# Designing a Minibinder Against a Folate Cyclo-ligase Surface

The target was 5-formyltetrahydrofolate cyclo-ligase from *Dielma fastidiosa*, in a sequence that may be a single domain of the enzyme. The enzyme family uses ATP to convert 5-formyltetrahydrofolate to 5,10-methenyltetrahydrofolate. The binder was an 83-residue minibinder. Both the structures and the binding outcomes were computed, by scoring interfaces that a model had generated; nothing was measured.

Target sequence: MRNSLSSAFVSSASAWIVEKTKPLLAEVNALGIYVGVGNEVATIDLITWCLSEGKAVYCPRVHGNTMDFYPISCLNDLKRGTYGLLEPIGNQPCQPSVMACMVMPLVGFNEACQRIGQGKGYYDKYLKQCSCMKLGLAYECQKAEFTNEAHDIDVDMIITEQHIYPRVK

Starting binder: QKKYNLSKALKDFAKILIELQEKAKKNGGYDVELLRLKKVEKGGKRYFEFKVRHIYSKDPNAKKVKKGENTRKEEITLYNEIS

The two are predicted to dock like this:
């Protein structure tokens, strides 16, 4: 679904999503946040804003079967990796407990705040170590009907260019 | 810790937020904006404050707010006590 989106739509929708997300981060002093690639909701502006607000910002890097989050102080702490992803260059991952919020991507979502990821379960595994606020960023067209397993990790809110979907239960 | 309380507060407000969004859809094709989520202290107790702006069409028969349309805006503030 995302692959058919125009660059103009991605740019404008991402800007709206960023503005909708900022109020949710007002009390957040440390967060994990993905770096948008391709037609994912673009996060560079949100990352820049978080840094300008003095928040501790941590970005993900994948290591085979695992994923860790690493601090950045500026956008130049992100370098393009093997799969074309911008990744943090640091060597010391943060402890998962330091983050108050996780801003994460998804392939699909439903109104129950269940999500479909890339199938490797990186966020599901990582978030078992966290009790943070979980925010999913998506375009409205990624809304789908499906049911996840009971032990899958749901998010607390999904933010699209059109709506905010809070989790019930 | 702040992160524990915030996640719980979002869960507690989820039902109220859904109700506001449904009311908004029924009352003239409008939108709902989240303006603020923060911790506040009142009377020695701590709360999460949610501030929401409802945006309505000025046409009471409209089913949707149209781009460039004059709108009516109302702000609602909700509080959830941090126990």
């Amino acid at each position: 679904m995302r692959n058919s989106l125009s660059s103009a739509f991605v740019s404008s929708a991402s800007a709206w999503i960023v503005e909708k997300t900022k109020p949710l981060l007002a009390e957040v002093n440390a967060l994990g946040i993905y770096v948008g690639v391709g037609n994912e909701v673009a996060t560079i502006d949100l990352i820049t804003w978080c840094l300008s607000e003095g928040k501790a910002v941590y970005c993900p890097r994948v290591h085979g079967n695992t994923m860790d989050f690493y601090p950045i102080s500026c956008l130049n702490d992100l370098k393009r990796g093997t799969y074309g992803l911008l990744e943090p260059i640091g060597n010391q991952p943060c402890q998962p407990s330091v983050m108050a919020c996780m801003v994460m991507p998804l392939v699909g979502f439903n109104e129950a705040c269940q999500r479909i990821g890339q199938g490797k379960g990186y966020y599901d595994k990582y978030l078992k170590q966290c009790s943070c606020m979980k925010l999913g960023l998506a375009y409205e067209c990624q809304k789908a009907e499906f049911t996840n397993e009971a032990h899958d990790i749901d998010v607390d809110m999904i933010i699209t260019e059109q709506h905010i979907y809070p989790r019930v239960k | 810790q702040k992160k524990y309380n915030l996640s719980k507060a979002l869960k507690d407000f989820a039902k109220i937020l859904i109700e506001l969004q449904e009311k908004a859809k029924k009352n003239g094709g409008y939108d709902v904006e989240l303006l603020r989520l923060k911790k506040v202290e009142k009377g020695g107790k701590r709360y999460f404050e949610f501030k929401v702006r409802h945006i309505y069409s000025k046409d009471p028969n409209a089913k949707k707010v149209k781009k460039g349309e004059n709108t009516r805006k109302e702000e609602i503030t909700l509080y959830n006590e941090i126990s």

The site posed a mixed chemical problem. Its floor was greasy, with the target's Met133, Met157 and Pro166 exposed, while charged and polar groups such as Glu27 lay close by. A binder therefore had to bury nonpolar surface without leaving polar groups unsatisfied. The starting design placed the binder's Leu10, Ala14, Leu17 and Ile18, all on helix 1, against the greasy floor. Its Gln21 side chain hydrogen-bonded to the backbone of the target's Ile164, and its first strand ran beside Leu24 and Glu27. Each round below compared an edited binder with the working design, the best found up to that point.

## 1. Leu37Val

Leu37, on the binder's first strand, made light contact with the target's Pro23, Leu24, Ala26 and Glu27. The interaction between the target and the Leu37Val variant was predicted to suffer, so the starting design remained the working design. The variant's pose was too uncertain to show new contacts. Valine is smaller than leucine, and probably covered less of this patch.

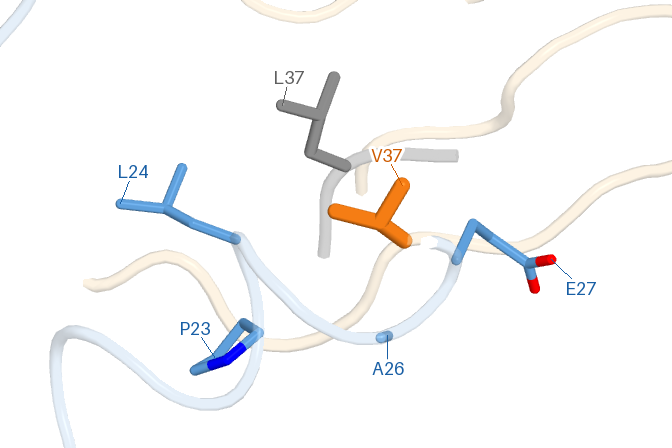
Close-up of Leu37Val, with the old side chain in gray, the new one in orange and the target's Pro23, Leu24, Ala26 and Glu27 in blue. Here and below, any dashes link polar atoms that lie close in one sampled model; the description keeps to bonds found in a majority of the models.

## 2. Asp31Val

Asp31, also on strand 1, lightly touched the target's Gln162. Following Asp31Val, the binder was expected to bind the target less tightly, and the edit was dropped. No reliable placement emerged for the valine. A likely reason is that it brought neither charge nor hydrogen-bonding ability to a polar neighbor.

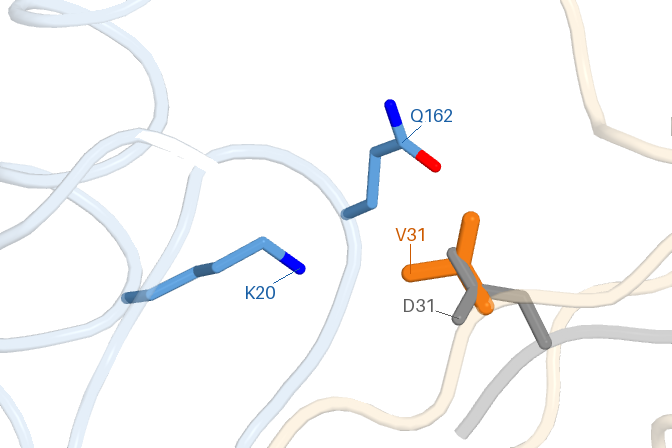
Close-up of Asp31Val, with the target's Lys20 and Gln162.

## 3. Ala14Gln

Ala14, in the middle of helix 1, packed against the target's Pro166. On this prediction, Ala14Gln would make binding stronger, and it was carried into the working design. The Gln14 side chain hydrogen-bonded to the backbone of the target's Asp156 and Arg167. Nearby, the binder's Leu10 and Phe13 now packed on Leu24, and Lys11 on Met133. The longer, polar side chain probably helped by reaching backbone groups that alanine could not.

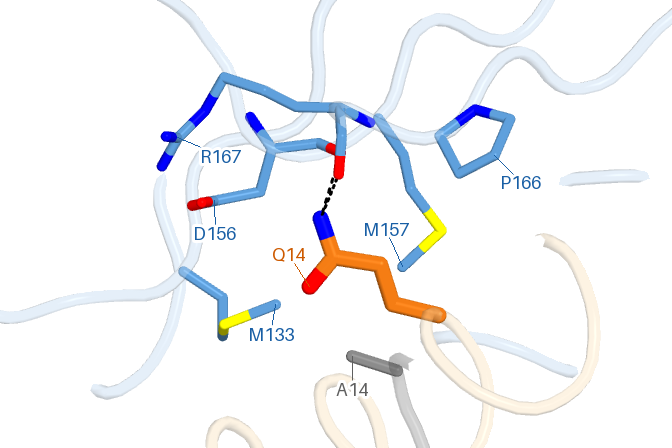
Close-up of Ala14Gln, the earlier binder laid onto the new pose, with the target's Met133, Asp156, Met157, Pro166 and Arg167.

## 4. Asp31Pro

In the new working design, Asp31 hydrogen-bonded to the target's His163. The computed effect of Asp31Pro on binding was strongly negative, and the working design stood. The variant had no dependable pose. Proline's side chain cannot hydrogen-bond, so the link to His163 was probably lost.

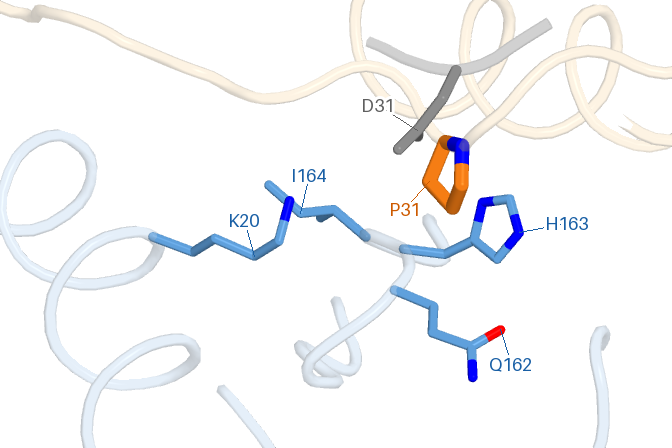
Close-up of Asp31Pro, the variant laid onto the earlier design's pose, with the target's Lys20, Gln162, His163 and Ile164.

## 5. Leu6Lys

Leu6, in the loop before helix 1, packed on the target's Val28. Computed against the working design, Leu6Lys came out strongly negative for binding and was not kept. Its contacts could not be read with confidence. One plausible cause is that a charged side chain was a poor substitute for leucine beside nonpolar Val28.

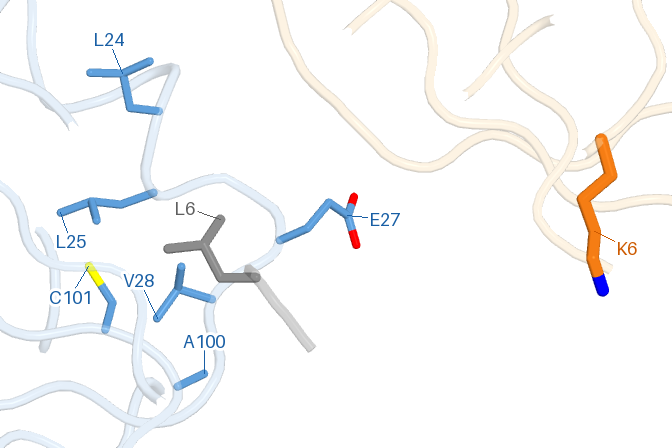
Close-up of Leu6Lys, the variant laid onto the earlier design's pose, with the target's Leu24, Leu25, Glu27, Val28, Ala100 and Cys101.

## 6. Leu6Lys with Lys39Arg

This round repeated Leu6Lys and added Lys39Arg on strand 1. Leu6 still packed on Val28, while Lys39 packed on the target's Glu27 and hydrogen-bonded to it through its own backbone. The pair was expected to weaken binding greatly, and the working design was unchanged. Again there was no trustworthy pose. Leu6Lys alone had already brought a large predicted loss, so the share due to Lys39Arg, which kept the positive charge, remained unknown.

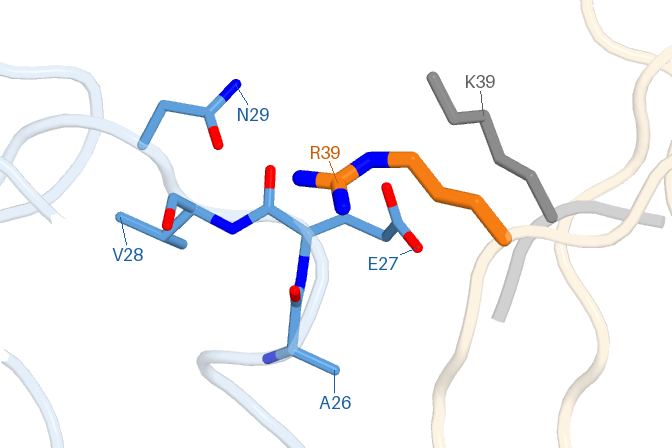
Close-up of Lys39Arg, with the target's Ala26, Glu27, Val28 and Asn29.

## 7. Ala24Asn with Phe48Arg

Ala24, on helix 1, had no steady contact with the target, and Phe48, on strand 2, only grazed Glu27. The interaction between the target and the double variant was predicted to benefit, and both edits entered the working design. Arg48 packed on Glu27 and formed a salt bridge with it, while Asn24 still made no steady contact. Leu10 gained packing on Cys101, but the backbone hydrogen bond from Lys39 to Glu27 disappeared. Pairing opposite charges at Glu27 is the likelier source of the gain, though the two edits were never separated.

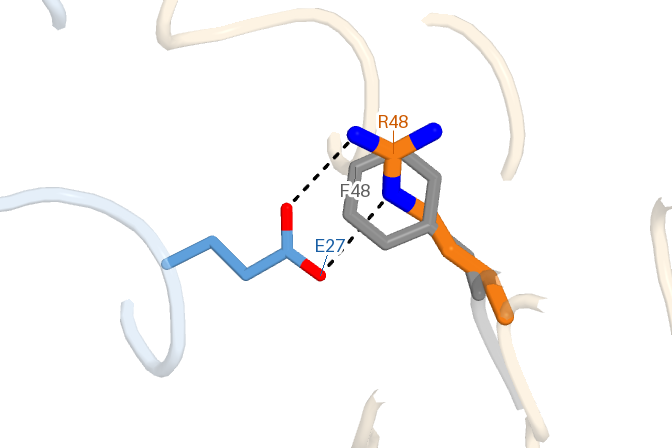
Close-up of Phe48Arg, with the target's Glu27.

## 8. Gln14Asn with Ile18Asn

Both edits fell on helix 1. The Gln14 side chain hydrogen-bonded to the backbone of Asp156 and Arg167 and packed on Met157; Ile18 packed on Pro166 and Val168. Following these edits, the binder was predicted to bind the target much less tightly, and neither was kept. The pose was unresolved. Asparagine is shorter than glutamine and more polar than isoleucine, so either change could have hurt.

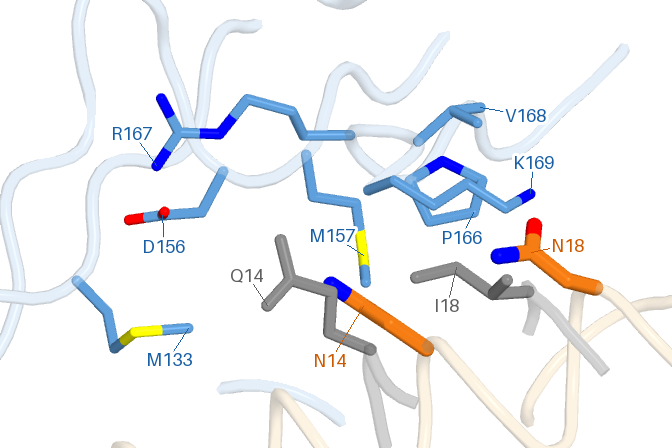
Close-up of Gln14Asn and Ile18Asn, with the target's Met133, Asp156, Met157, Pro166, Arg167, Val168 and Lys169.

## 9. Leu17Met with Arg36Ser

Leu17, on helix 1, packed on the target's Ile164 and Pro166, while Arg36, on strand 1, lightly touched Pro23. On this prediction, the paired edits would make binding much weaker, and the working design was retained. No confident contacts were available afterward. Methionine is also nonpolar, so polarity does not explain the size of the loss, and the two edits could not be told apart.

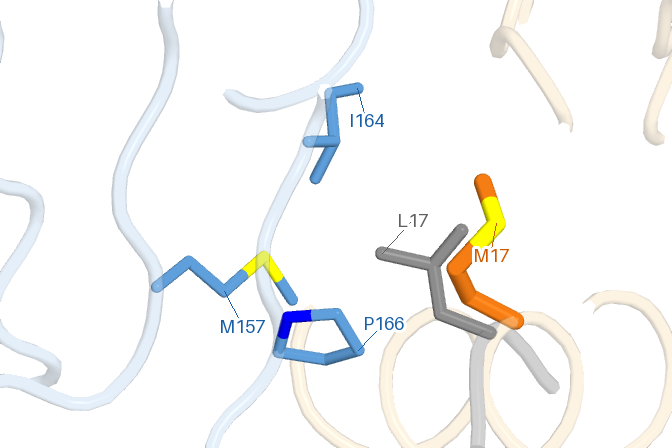
Close-up of Leu17Met, with the target's Ile164, Met157 and Pro166.

## 10. Leu6Lys

The edit from round 5 was tried again, now on a working design that carried Asn24 and Arg48. Here Leu6 no longer packed on Val28 and only brushed Ala100. The predicted effect of Leu6Lys on binding was positive this time, and the edit was adopted. Lys6 packed on the target's Ser131, Cys132 and Met133. Ser7 gained a backbone-to-backbone hydrogen bond with Ala100, and Glu33 a salt bridge with Lys20, while Leu37 lost its packing on Ala26. With little leucine packing left to lose, the longer lysine probably had more to gain.

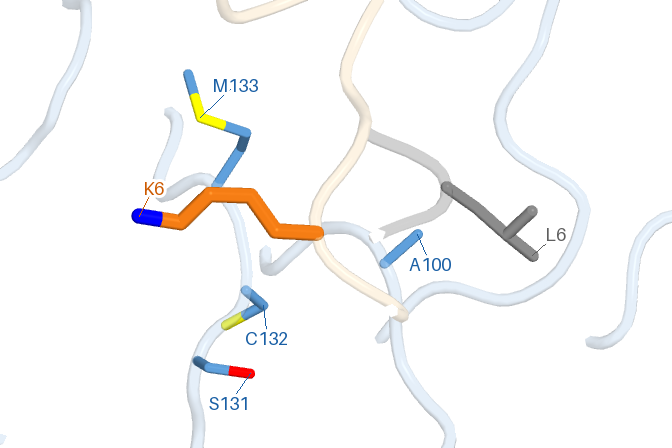
Close-up of Leu6Lys, the earlier binder laid onto the new pose, with the target's Ala100, Ser131, Cys132 and Met133.

## 11. Asp31Pro with Phe50Tyr

Asp31 hydrogen-bonded to His163 and packed on it; Phe50, on strand 2, had no steady target contact. Computed against the working design, the pair was negative for binding and was set aside. Pro31 kept its packing on His163 but lost the hydrogen bond, and Tyr50 still touched nothing steadily. Leu37 regained Ala26, while Ser7 lost its backbone bond to Ala100 and Leu10 its packing on Cys101. The missing polar link at His163 may have contributed.

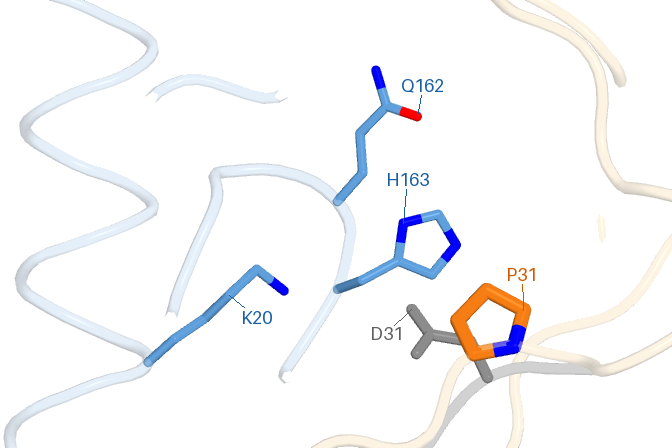
Close-up of Asp31Pro, with the target's Lys20, Gln162 and His163.

## 12. Ile18Val with Asp31Pro

Ile18 packed on Pro166 and Val168, and Asp31 held His163 as before. The two edits together were expected to weaken binding severely, and the working design did not change. Val18 packed on the same two target residues, but Pro31 made only light contact with His163 and Ile164, and Leu37 lost Glu27. The loss of the Asp31 hydrogen bond is one probable factor; the contacts do not show what the smaller valine cost.

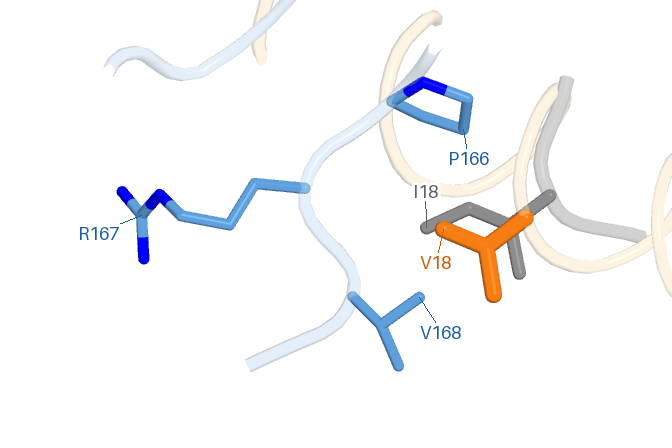
Close-up of Ile18Val, with the target's Pro166, Arg167 and Val168.

## 13. Asp31Pro

This round tested the proline alone, again replacing the aspartate that hydrogen-bonded to and packed on His163. The interaction between the target and the Asp31Pro variant was predicted to suffer, and Asp31 was retained. Pro31 only skimmed Ile164. The Gln21 hydrogen bond to the backbone of Ile164 was lost, and Leu37 exchanged Glu27 for Ala26. Losing a polar partner for His163 remained the simplest explanation.

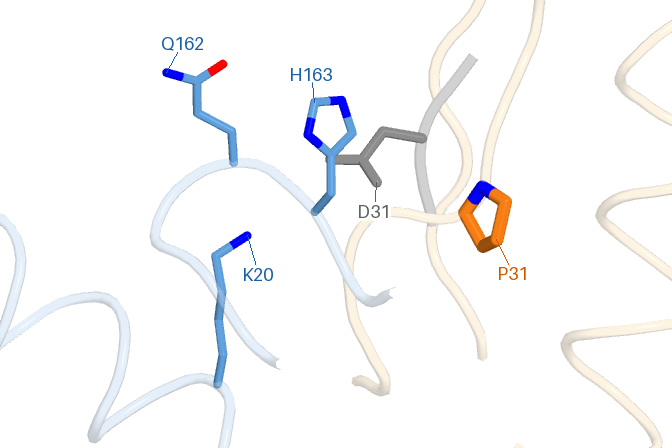
Close-up of Asp31Pro, with the target's Lys20, Gln162 and His163.

## 14. Asp31Pro with Ile76Lys

Alongside the change at Asp31, this round altered Ile76, a strand 3 residue without steady target contact. Following both edits, the binder was predicted to bind the target less tightly, so neither was carried forward. Pro31 packed on His163 without the hydrogen bond, Lys76 made no steady contact, and Leu37 gained Ala26. Asp31Pro alone had also been unfavorable, so the loss needs no contribution from Lys76.

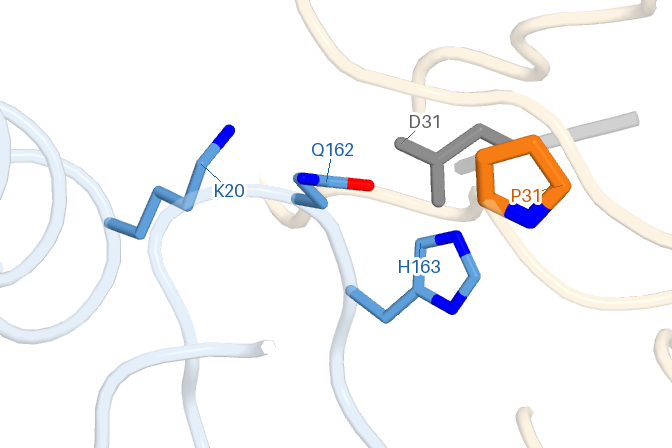
Close-up of Asp31Pro, with the target's Lys20, Gln162 and His163.

## 15. Phe50Tyr

Phe50 was now changed by itself, still with no steady target contact. On this prediction, Phe50Tyr would make binding no different, and the working design was left as it was. Tyr50 did not reach the target either. Leu37 shifted from Glu27 to Ala26, Lys64 gained packing on Gln162, and Asp31 lost its packing on His163. An edit away from the interface would plausibly have little effect.

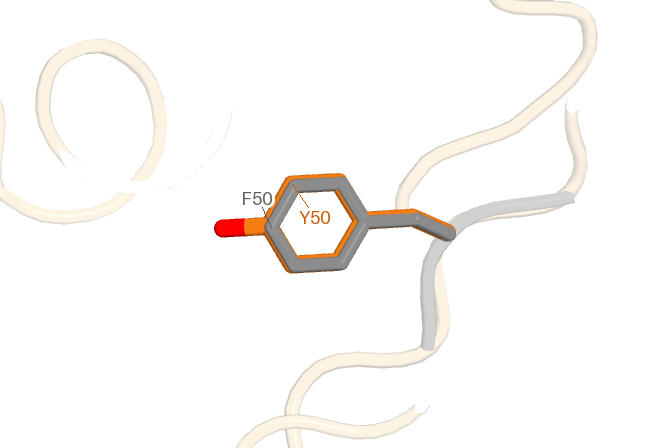
Close-up of Phe50Tyr, with no target residue close enough to be drawn.

## 16. Ala9Lys with Gln14Tyr

Ala9, on helix 1, packed on Glu27, while Gln14 kept its side-chain hydrogen bonds to the backbone of Asp156 and Arg167 and its packing on Met157. The computed effect of the pair on binding was strongly negative, and both original residues stayed. The model offered no firm pose. Tyrosine is bulkier than glutamine and may have fitted poorly, but the separate effect of Lys9 is unknown.

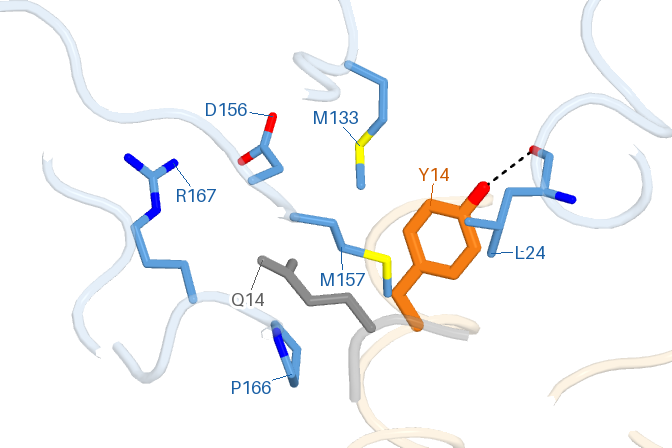
Close-up of Gln14Tyr, with the target's Leu24, Met133, Asp156, Met157, Pro166 and Arg167.

## 17. Leu37Ala

Leu37 packed on Glu27 in the working design. Computed against that design, Leu37Ala was negative for binding and was rejected. Ala37 only lightly touched Pro23 and Ala26; Leu10 gained packing on Leu135, but Phe13 lost Met157. As with valine in round 1, a smaller side chain probably covered too little of the target.

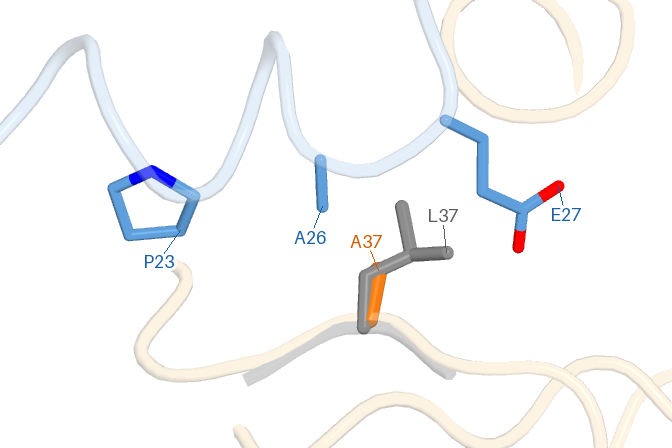
Close-up of Leu37Ala, with the target's Pro23, Ala26 and Glu27.

## The final design

The best design was the one reached in round 10, carrying Leu6Lys, Ala14Gln, Ala24Asn and Phe48Arg. Its predicted binding was far better than that of the starting binder, and its modelled interface was confident.

Final binder: QKKYNKSKALKDFQKILIELQEKNKKNGGYDVELLRLKKVEKGGKRYREFKVRHIYSKDPNAKKVKKGENTRKEEITLYNEIS

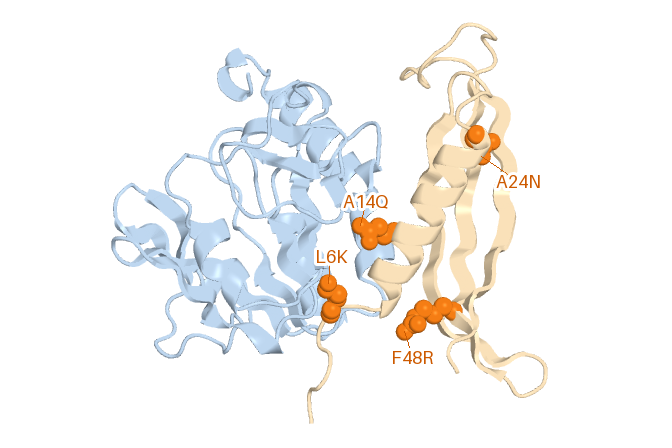
The whole final complex, with the target in pale blue, the binder in pale orange and the side chains that differ from the start as orange spheres.

## What this target wants from a binder

The predictions favor a nonpolar helix face against the target's Leu24, Met133, Met157 and Pro166, supplied here by Leu10, Phe13, Leu17 and Ile18. Within that face, position 14 favored glutamine, whose side chain could reach the backbone of Asp156 and Arg167. Alanine was predicted to be weaker there; asparagine and tyrosine appeared only in unfavorable pairs, so their own effects are uncertain.

On strand 1, position 31 favored aspartate, a polar partner for His163. Valine and proline were both unfavorable there, and proline was so in every combination tried. Position 37 favored leucine over the smaller valine and alanine. Near Glu27, a positive side chain such as Arg48 looks promising, although its benefit was never separated from that of Asn24.

Position 6 carries a warning about context: lysine was predicted to hurt while leucine packed on Val28, and to help once that packing was gone. The predictions therefore favor retesting an edit after the surrounding interface changes. They also advise against trimming nonpolar contacts, removing the polar partner of His163, or expecting much from positions that do not touch the target.